Biochemist: What surface does this nanobody cover?

Structural biologist: A mostly helical face of an HPt (histidine-containing phosphotransfer) domain protein from an unclassified Mucilaginibacter, with hydrophobic side chains bordered by polar ones. Structures and effects on binding are all computed here, not measured.

Biochemist: Here is the target: MNANKPYDLTTIYAISDNNPEFLEKLLLVFTDAVSADIISLKAAANDNNWPEVGQLAHKIKPSLSHFGITSLTDVIRGLEHNSGTDSAYLKAMVNQLDNVMGNVLMGLKEEFPAVFK

And the starting nanobody, numbered sequentially: DVQLVESGGGLVQAGGSLGLSCAASGTNSDILGMGWYRQAPGKQREMVATSYQDSFLFYADSAKGRFTISRDNAKNTVYLQMNSLKPEDTAVYYCNYIEQISPGVVERYWGQGTQVTVSS

Structure prediction before any mutation:
Amino acid sequence: MNANKPYDLTTIYAISDNNPEFLEKLLLVFTDAVSADIISLKAAANDNNWPEVGQLAHKIKPSLSHFGITSLTDVIRGLEHNSGTDSAYLKAMVNQLDNVMGNVLMGLKEEFPAVFK
Amino acid sequence: DVQLVESGGGLVQAGGSLGLSCAASGTNSDILGMGWYRQAPGKQREMVATSYQDSFLFYADSAKGRFTISRDNAKNTVYLQMNSLKPEDTAVYYCNYIEQISPGVVERYWGQGTQVTVSS
Repeated sequence: MNANKPYDLTTIYAISDNNPEFLEKLLLVFTDAVSADIISLKAAANDNNWPEVGQLAHKIKPSLSHFGITSLTDVIRGLEHNSGTDSAYLKAMVNQLDNVMGNVLMGLKEEFPAVFK
Repeated sequence: DVQLVESGGGLVQAGGSLGLSCAASGTNSDILGMGWYRQAPGKQREMVATSYQDSFLFYADSAKGRFTISRDNAKNTVYLQMNSLKPEDTAVYYCNYIEQISPGVVERYWGQGTQVTVSS
């Protein structure tokens, strides 16, 4: 396990019960779902639809926790509970979410090349 | 403390259907995941279907298209509808429950199993 990874899969390994087929399905389904939700979140932010951003952040939050993406804990909470926050600040948080998740996906592809082809 | 009560197994002809259910008691307020594993004679236990976080459904390739998992959160109960059954589905089916105790710590619980036998 790479000590400098932007994720920690301890919870995911426990959920999969060390079953290789289940682990692969977890990795693919979660990353596909989170990627799709981030695309929608960015679109909502571009439209200044902050209630929708909050709903999508709420939806993404458990996956970040289970993948041990702790660098985004404050970011996802701030996007979820965004009332009264300056829109330029919120858009910067969206950019940080997108950037960290890009690093996460790249790291997962490097660790599991057979799963992500 | 955690108890899993399974029902619905039995003997069925190939091409038939069975419904399994499993109720969990003694659990925390939220279930992280519930599902079904099976073990045929001489084989390792394998995941059949899992409902995770109410949003994610996972199926083994051997079950996909024939089996449907569903969940009633108010009753902490998971169901497995098995259609188009084949003799190779013959196995003991185990209910499985997963909860997160603390960050990075997951507990897994198993039922006693229910026999499903599919005759040709």

What happens with S102R and G104N in CDR3?

Structural biologist: Predicted affinity is higher, so both are kept. Asn104 makes a backbone hydrogen bond to target Thr11, which glycine only grazed, while position 102 still lacks a steady contact. The binder's Gln100 replaces its Gln53 in bonding to target His66.

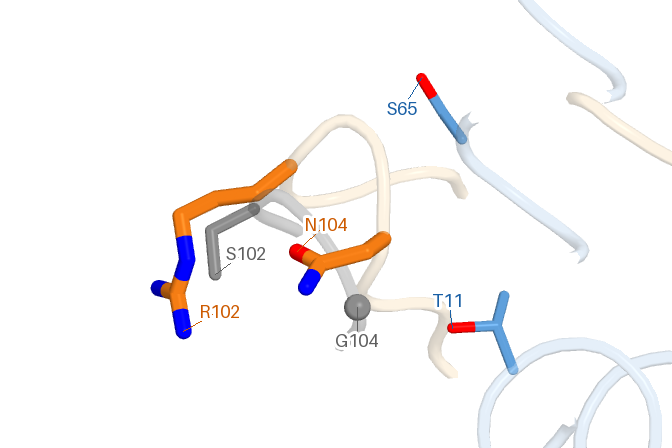
G104N and S102R near target Thr11 and Ser65, with old side chains gray, new ones orange and target residues blue. Here and below, any dashes link polar atoms that lie close in one sampled model; the description keeps to bonds found in a majority of the models.

Biochemist: F58Y in CDR2, with I98L in CDR3?

Structural biologist: Predicted binding is about level, and neither is kept. The pose shifts: Tyr58 gives up phenylalanine's packing on target Lys25, Leu26 and Val29, lying against Glu21 and Phe22. Leu98 packs on target Ala14 and Ile15, perhaps compensating.

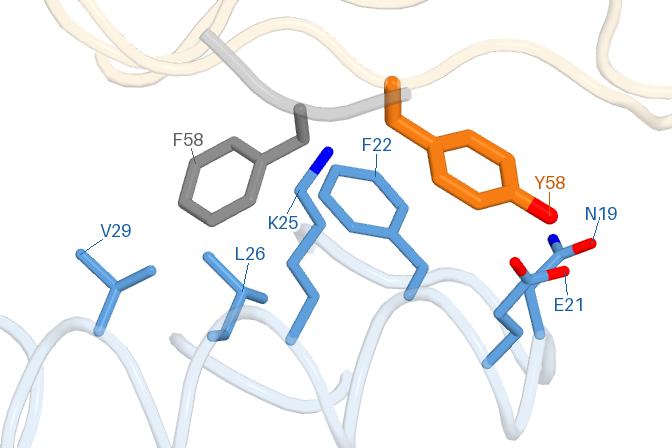
F58Y with target Glu21, Phe22, Lys25, Leu26 and Val29.

Biochemist: Y52P and Y59M, both in CDR2?

Structural biologist: That variant is predicted to bind far worse. Tyr52 packed on target Ile15, Leu26 and His66 and hydrogen-bonded to the histidine. Proline, short and lacking a hydroxyl, reaches only Ile15 and Phe22. Position 59 loses its backbone bond to target Lys25.

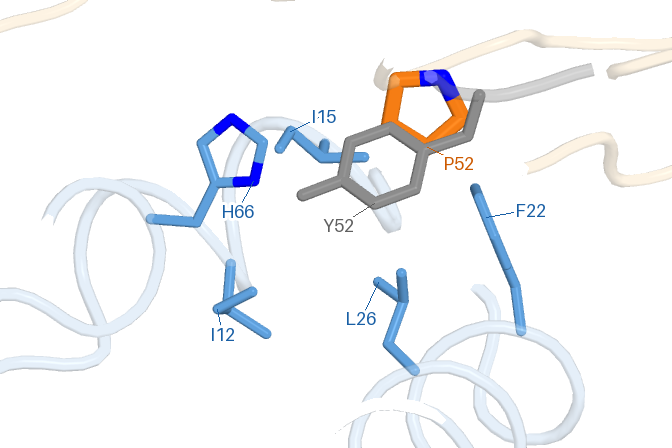
Y52P among target Ile15, Phe22, Leu26 and His66.

Biochemist: Q100K and N104S in CDR3?

Structural biologist: Predicted affinity is lower than the running best's. Ser104 keeps the backbone bond to target Thr11, but Lys100 loses glutamine's bond to His66 and finds no replacement, the likelier cause.

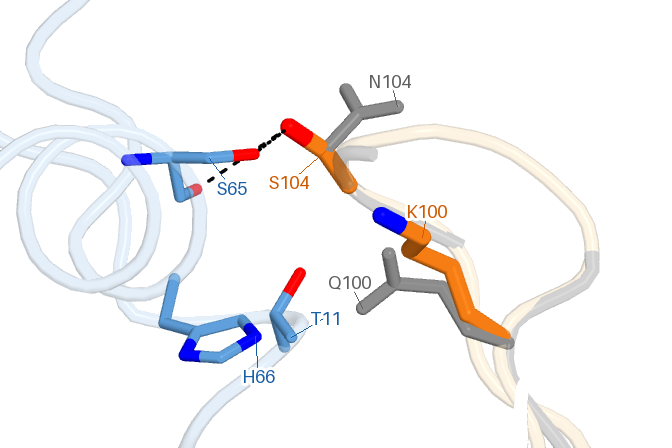
N104S and Q100K near target Thr11, Ser65 and His66.

Biochemist: T50A and F58T in CDR2?

Structural biologist: By the model, it is less likely to bind. Both positions still touch target Phe22, but threonine lacks the ring that also covered Lys25, Leu26 and Val29.

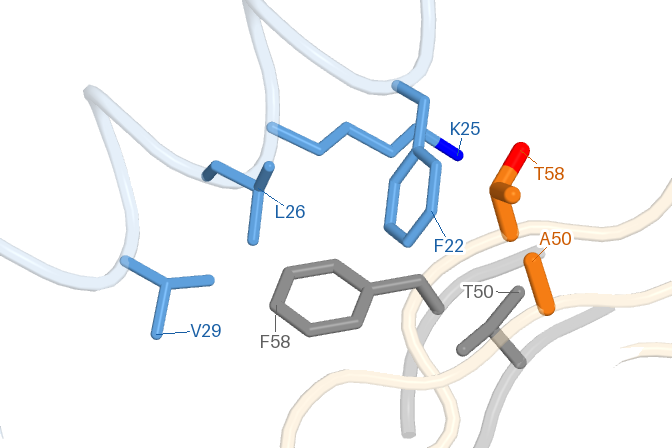
F58T and T50A with target Phe22, Lys25, Leu26 and Val29.

Biochemist: T50M, F58Y and Q100T?

Structural biologist: They are predicted to weaken binding. Met50 retains target Phe22, Tyr58 again leaves Leu26 and Val29, and Thr100 barely reaches His66. Tyr58 appeared earlier without penalty, so suspicion falls more on the other mutations.

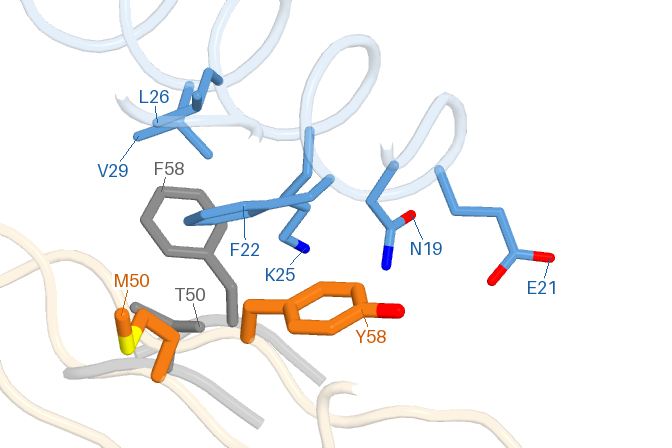
F58Y and T50M near target Glu21, Phe22 and Lys25.

Biochemist: Q100S and P103L in CDR3?

Structural biologist: Predicted affinity falls. Serine seems too short for glutamine's bond to target His66, and Leu103 loses proline's faint contact with Ser65 and His66.

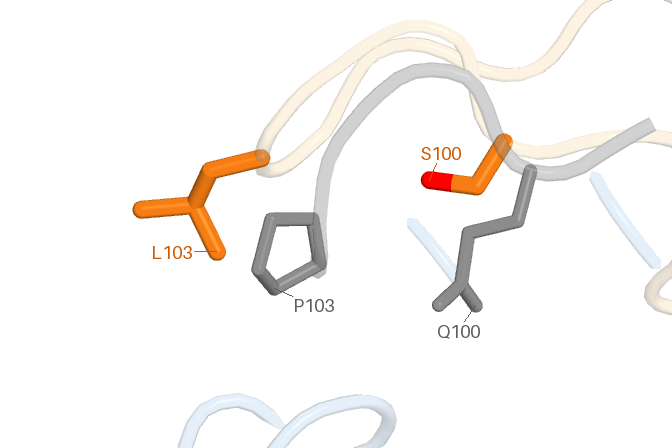
P103L and Q100S, with no target residue close enough to draw.

Biochemist: Q100H and N104H?

Structural biologist: The variant is predicted to bind much more weakly. His100 only brushes target His66, and His104 trades the bond to Thr11 for one to Ser65's backbone. The binder's Leu32 and Val106 also lose packing, so the rings may fit poorly here.

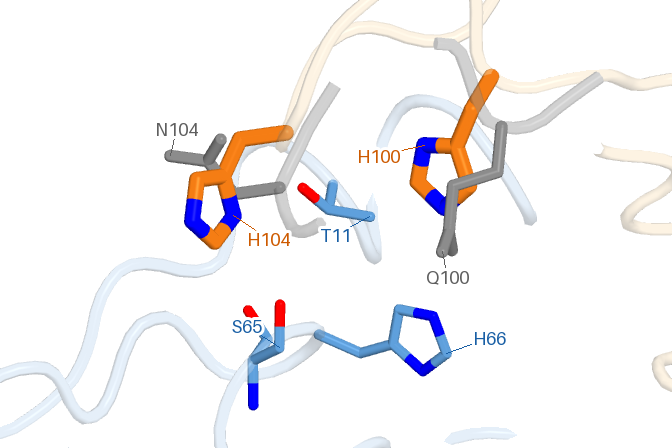
N104H and Q100H with target Thr11, Ser65 and His66.

Biochemist: Y59K, N104R and R108Y?

Structural biologist: Predicted affinity is far lower. In CDR3, Tyr108 keeps arginine's bonds to the target backbone but cannot form its salt bridge with Asp17. Arg104 swaps target Thr11 for a salt bridge with Asp8, and Lys59 loses the backbone bond to Lys25.

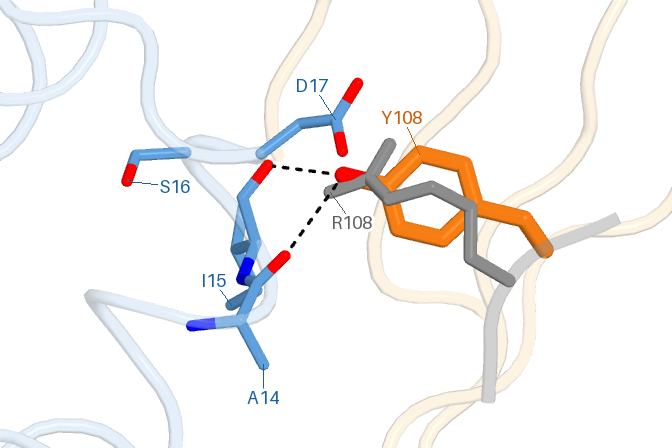
R108Y beside target Ala14, Ile15, Ser16 and Asp17.

Biochemist: F58Y with Y59I?

Structural biologist: There is no clear predicted change, so the running best stands. Tyr58 leaves target Leu26 and Val29 but hydrogen-bonds to Glu21, which also pairs with the binder's framework Lys64. That may offset position 59's lost bond to target Lys25.

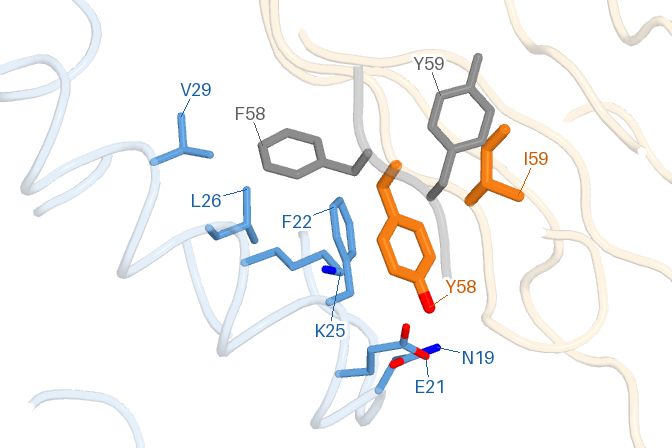
F58Y and Y59I near target Glu21, Phe22 and Lys25.

Biochemist: Y52L with F58Y?

Structural biologist: This pair is predicted to bind worse. Leu52 holds target Ile15 but loses Leu26 and His66, while Tyr58 covers only Phe22 and Lys25. Hydrophobicity alone seems insufficient at 52.

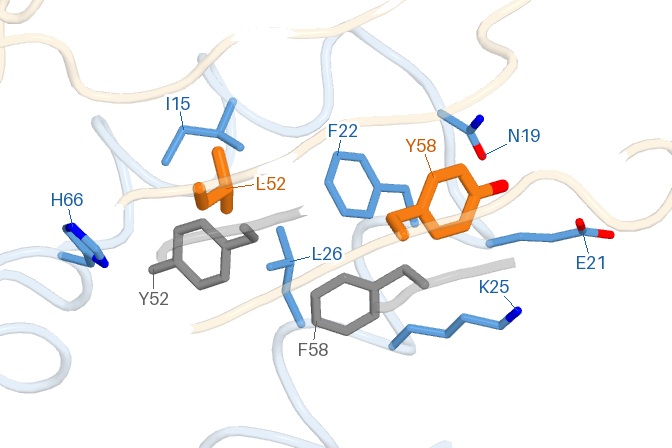
F58Y and Y52L with target Ile15, Phe22, Lys25 and His66.

Biochemist: F58E and N104S?

Structural biologist: Binding becomes less likely, by the model. Glu58 forms a salt bridge with target Lys25, but sacrifices most of the ring's packing and sits near the like charge of Glu21. Ser104 loses the bond to target Thr11.

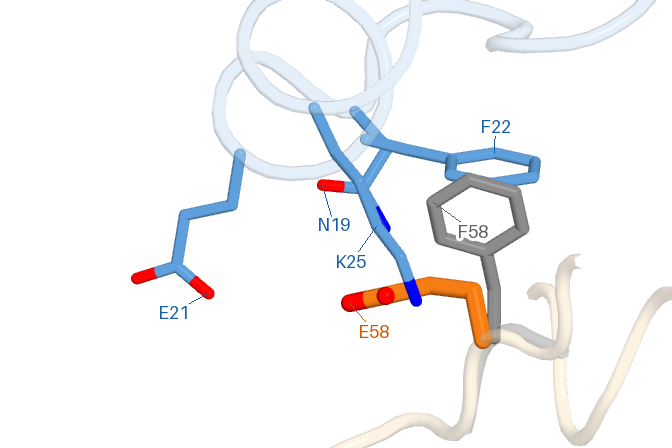
F58E near target Asn19, Glu21, Phe22 and Lys25.

Biochemist: L32I and G33N in CDR1, plus D54T in CDR2?

Structural biologist: It is predicted to bind more tightly and becomes the running best. Ile32 preserves leucine's packing on target Ile15 and His66, Asn33 adds packing on Ile15 where glycine had none, and position 54 stays out of contact. As the pose shifts, the binder's Tyr37 bonds to target Asp17, and its Phe56 gains target Phe22 and Lys25. No single mutation can take the credit.

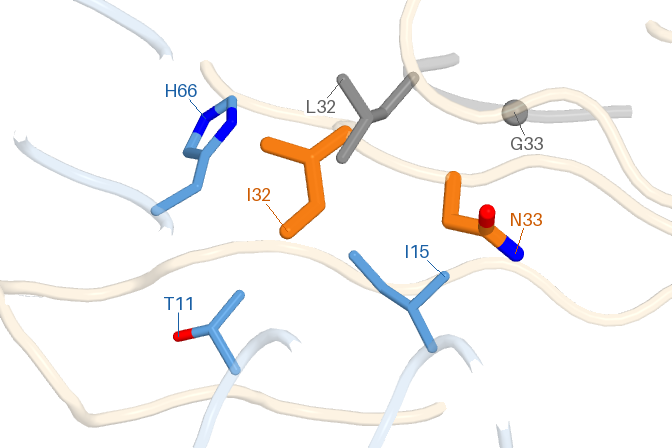
L32I and G33N with target Thr11, Ile15 and His66.

Biochemist: Y52V and I98V?

Structural biologist: Predicted affinity drops. Val52 touches target Ile15 and Phe30 but loses Leu26 and His66. Val98, a carbon shorter than isoleucine, loses target Ala14 and Ile15.

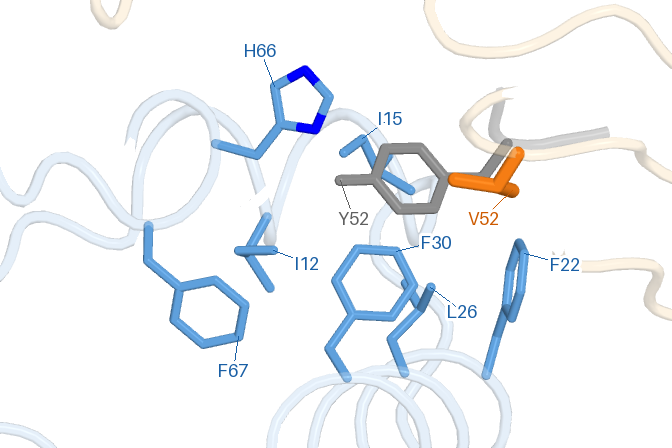
Y52V among target Ile15, Leu26, Phe30 and His66.

Biochemist: I98L and Q100M?

Structural biologist: The model has this variant binding better, and both mutations carry forward. Leu98 retains target Ala14 and Ile15. Gln100, by now bonding to target Thr11 and Ser65, gives way to a methionine packing on Thr11 and His66. A flexible nonpolar chain may suit that spot, although the binder's Asn33 also gains a bond to target Ile15's backbone.

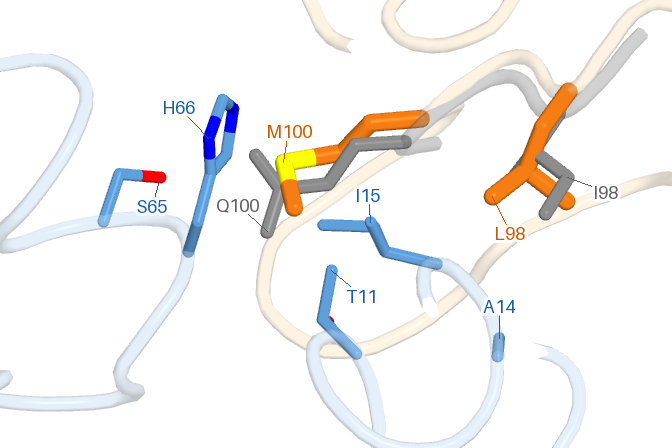
Q100M and I98L with target Thr11, Ala14, Ile15 and His66.

Biochemist: S29G in CDR1, with Y52V and L57T?

Structural biologist: Weaker binding is predicted. Position 29 makes no steady contact either way. Val52 again loses target Leu26 and His66, and Thr57 loses leucine's backbone bond to Lys25.

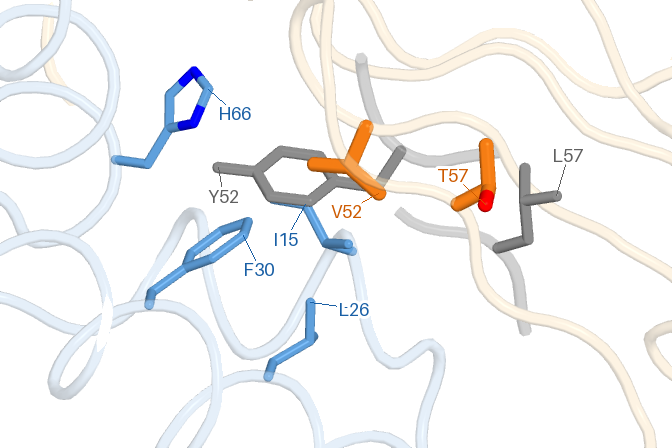
Y52V and L57T with target Ile15, Leu26, Phe30 and His66.

Biochemist: Y52V with I101L in CDR3?

Structural biologist: Predicted affinity is again lower. Neither residue at 101 steadily touches the target, which points toward Val52: it loses the same contacts, and the binder's Asn33 comes off target Ile15.

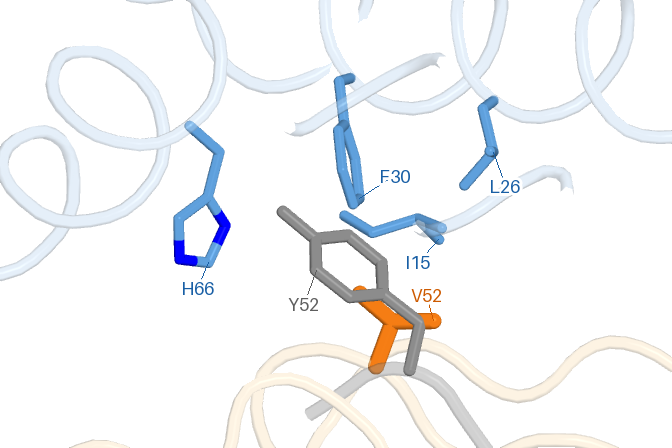
Y52V near target Ile15, Leu26, Phe30 and His66.

Biochemist: L98S, N104K and V106F in CDR3?

Structural biologist: It is far less likely to bind, by the model. Small, polar Ser98 abandons target Ala14 and Ile15. Phe106 packs there instead, and Lys104 gains a salt bridge with target Asp8, but the binder's Asn33 and Met100 lose packing. The bulky ring may disturb its neighbors.

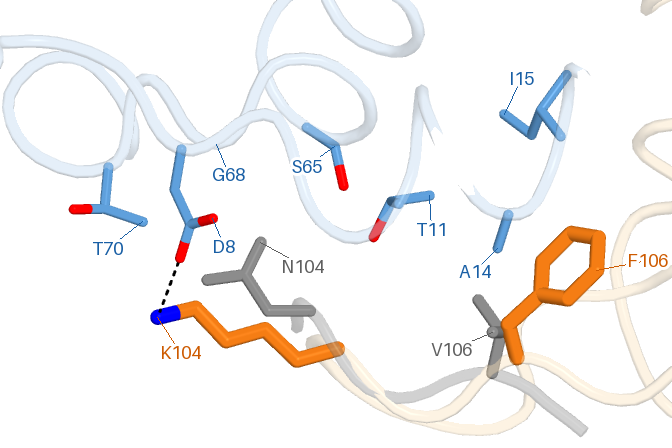
N104K and V106F with target Asp8, Thr11, Ala14 and Ile15.

Biochemist: Which design is best overall?

Structural biologist: The one carrying L32I, G33N, D54T, I98L, Q100M, S102R and G104N, predicted to bind far better than the start, with a confidently modelled interface: DVQLVESGGGLVQAGGSLGLSCAASGTNSDIINMGWYRQAPGKQREMVATSYQTSFLFYADSAKGRFTISRDNAKNTVYLQMNSLKPEDTAVYYCNYLEMIRPNVVERYWGQGTQVTVSS

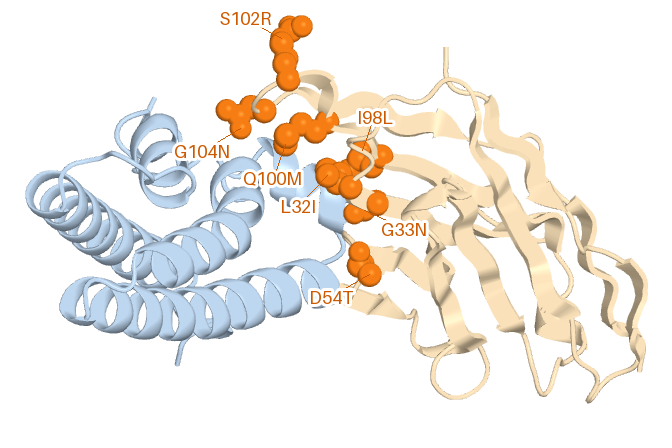
The final complex, target pale blue and binder pale orange, with side chains that differ from the start as orange spheres.

Biochemist: So what does this target want?

Structural biologist: The predictions favor close packing around its Ala14, Ile15 and His66, supplied by the binder's Ile32, Asn33, Tyr52, Leu98 and Met100. Tyrosine at 52 offers both a ring and a hydrogen bond, and every variant replacing it fares worse, though always alongside other mutations. Position 98 suits leucine or isoleucine, and 100 suits methionine or glutamine.

Around target Phe22, the predictions favor aromatic rings at binder positions 56 and 58, with tyrosine tolerated at 58. At the polar rim, binder Tyr37 and Lys64 meet target Asp17 and Glu21, and binder Arg108 bonds to the target backbone.

They argue against shrinking the binder's side chains at 52, 58, 98 or 100, and against trading packing for charge: new salt bridges to target Asp8 or Lys25 do not rescue the variants whose mutations introduce them.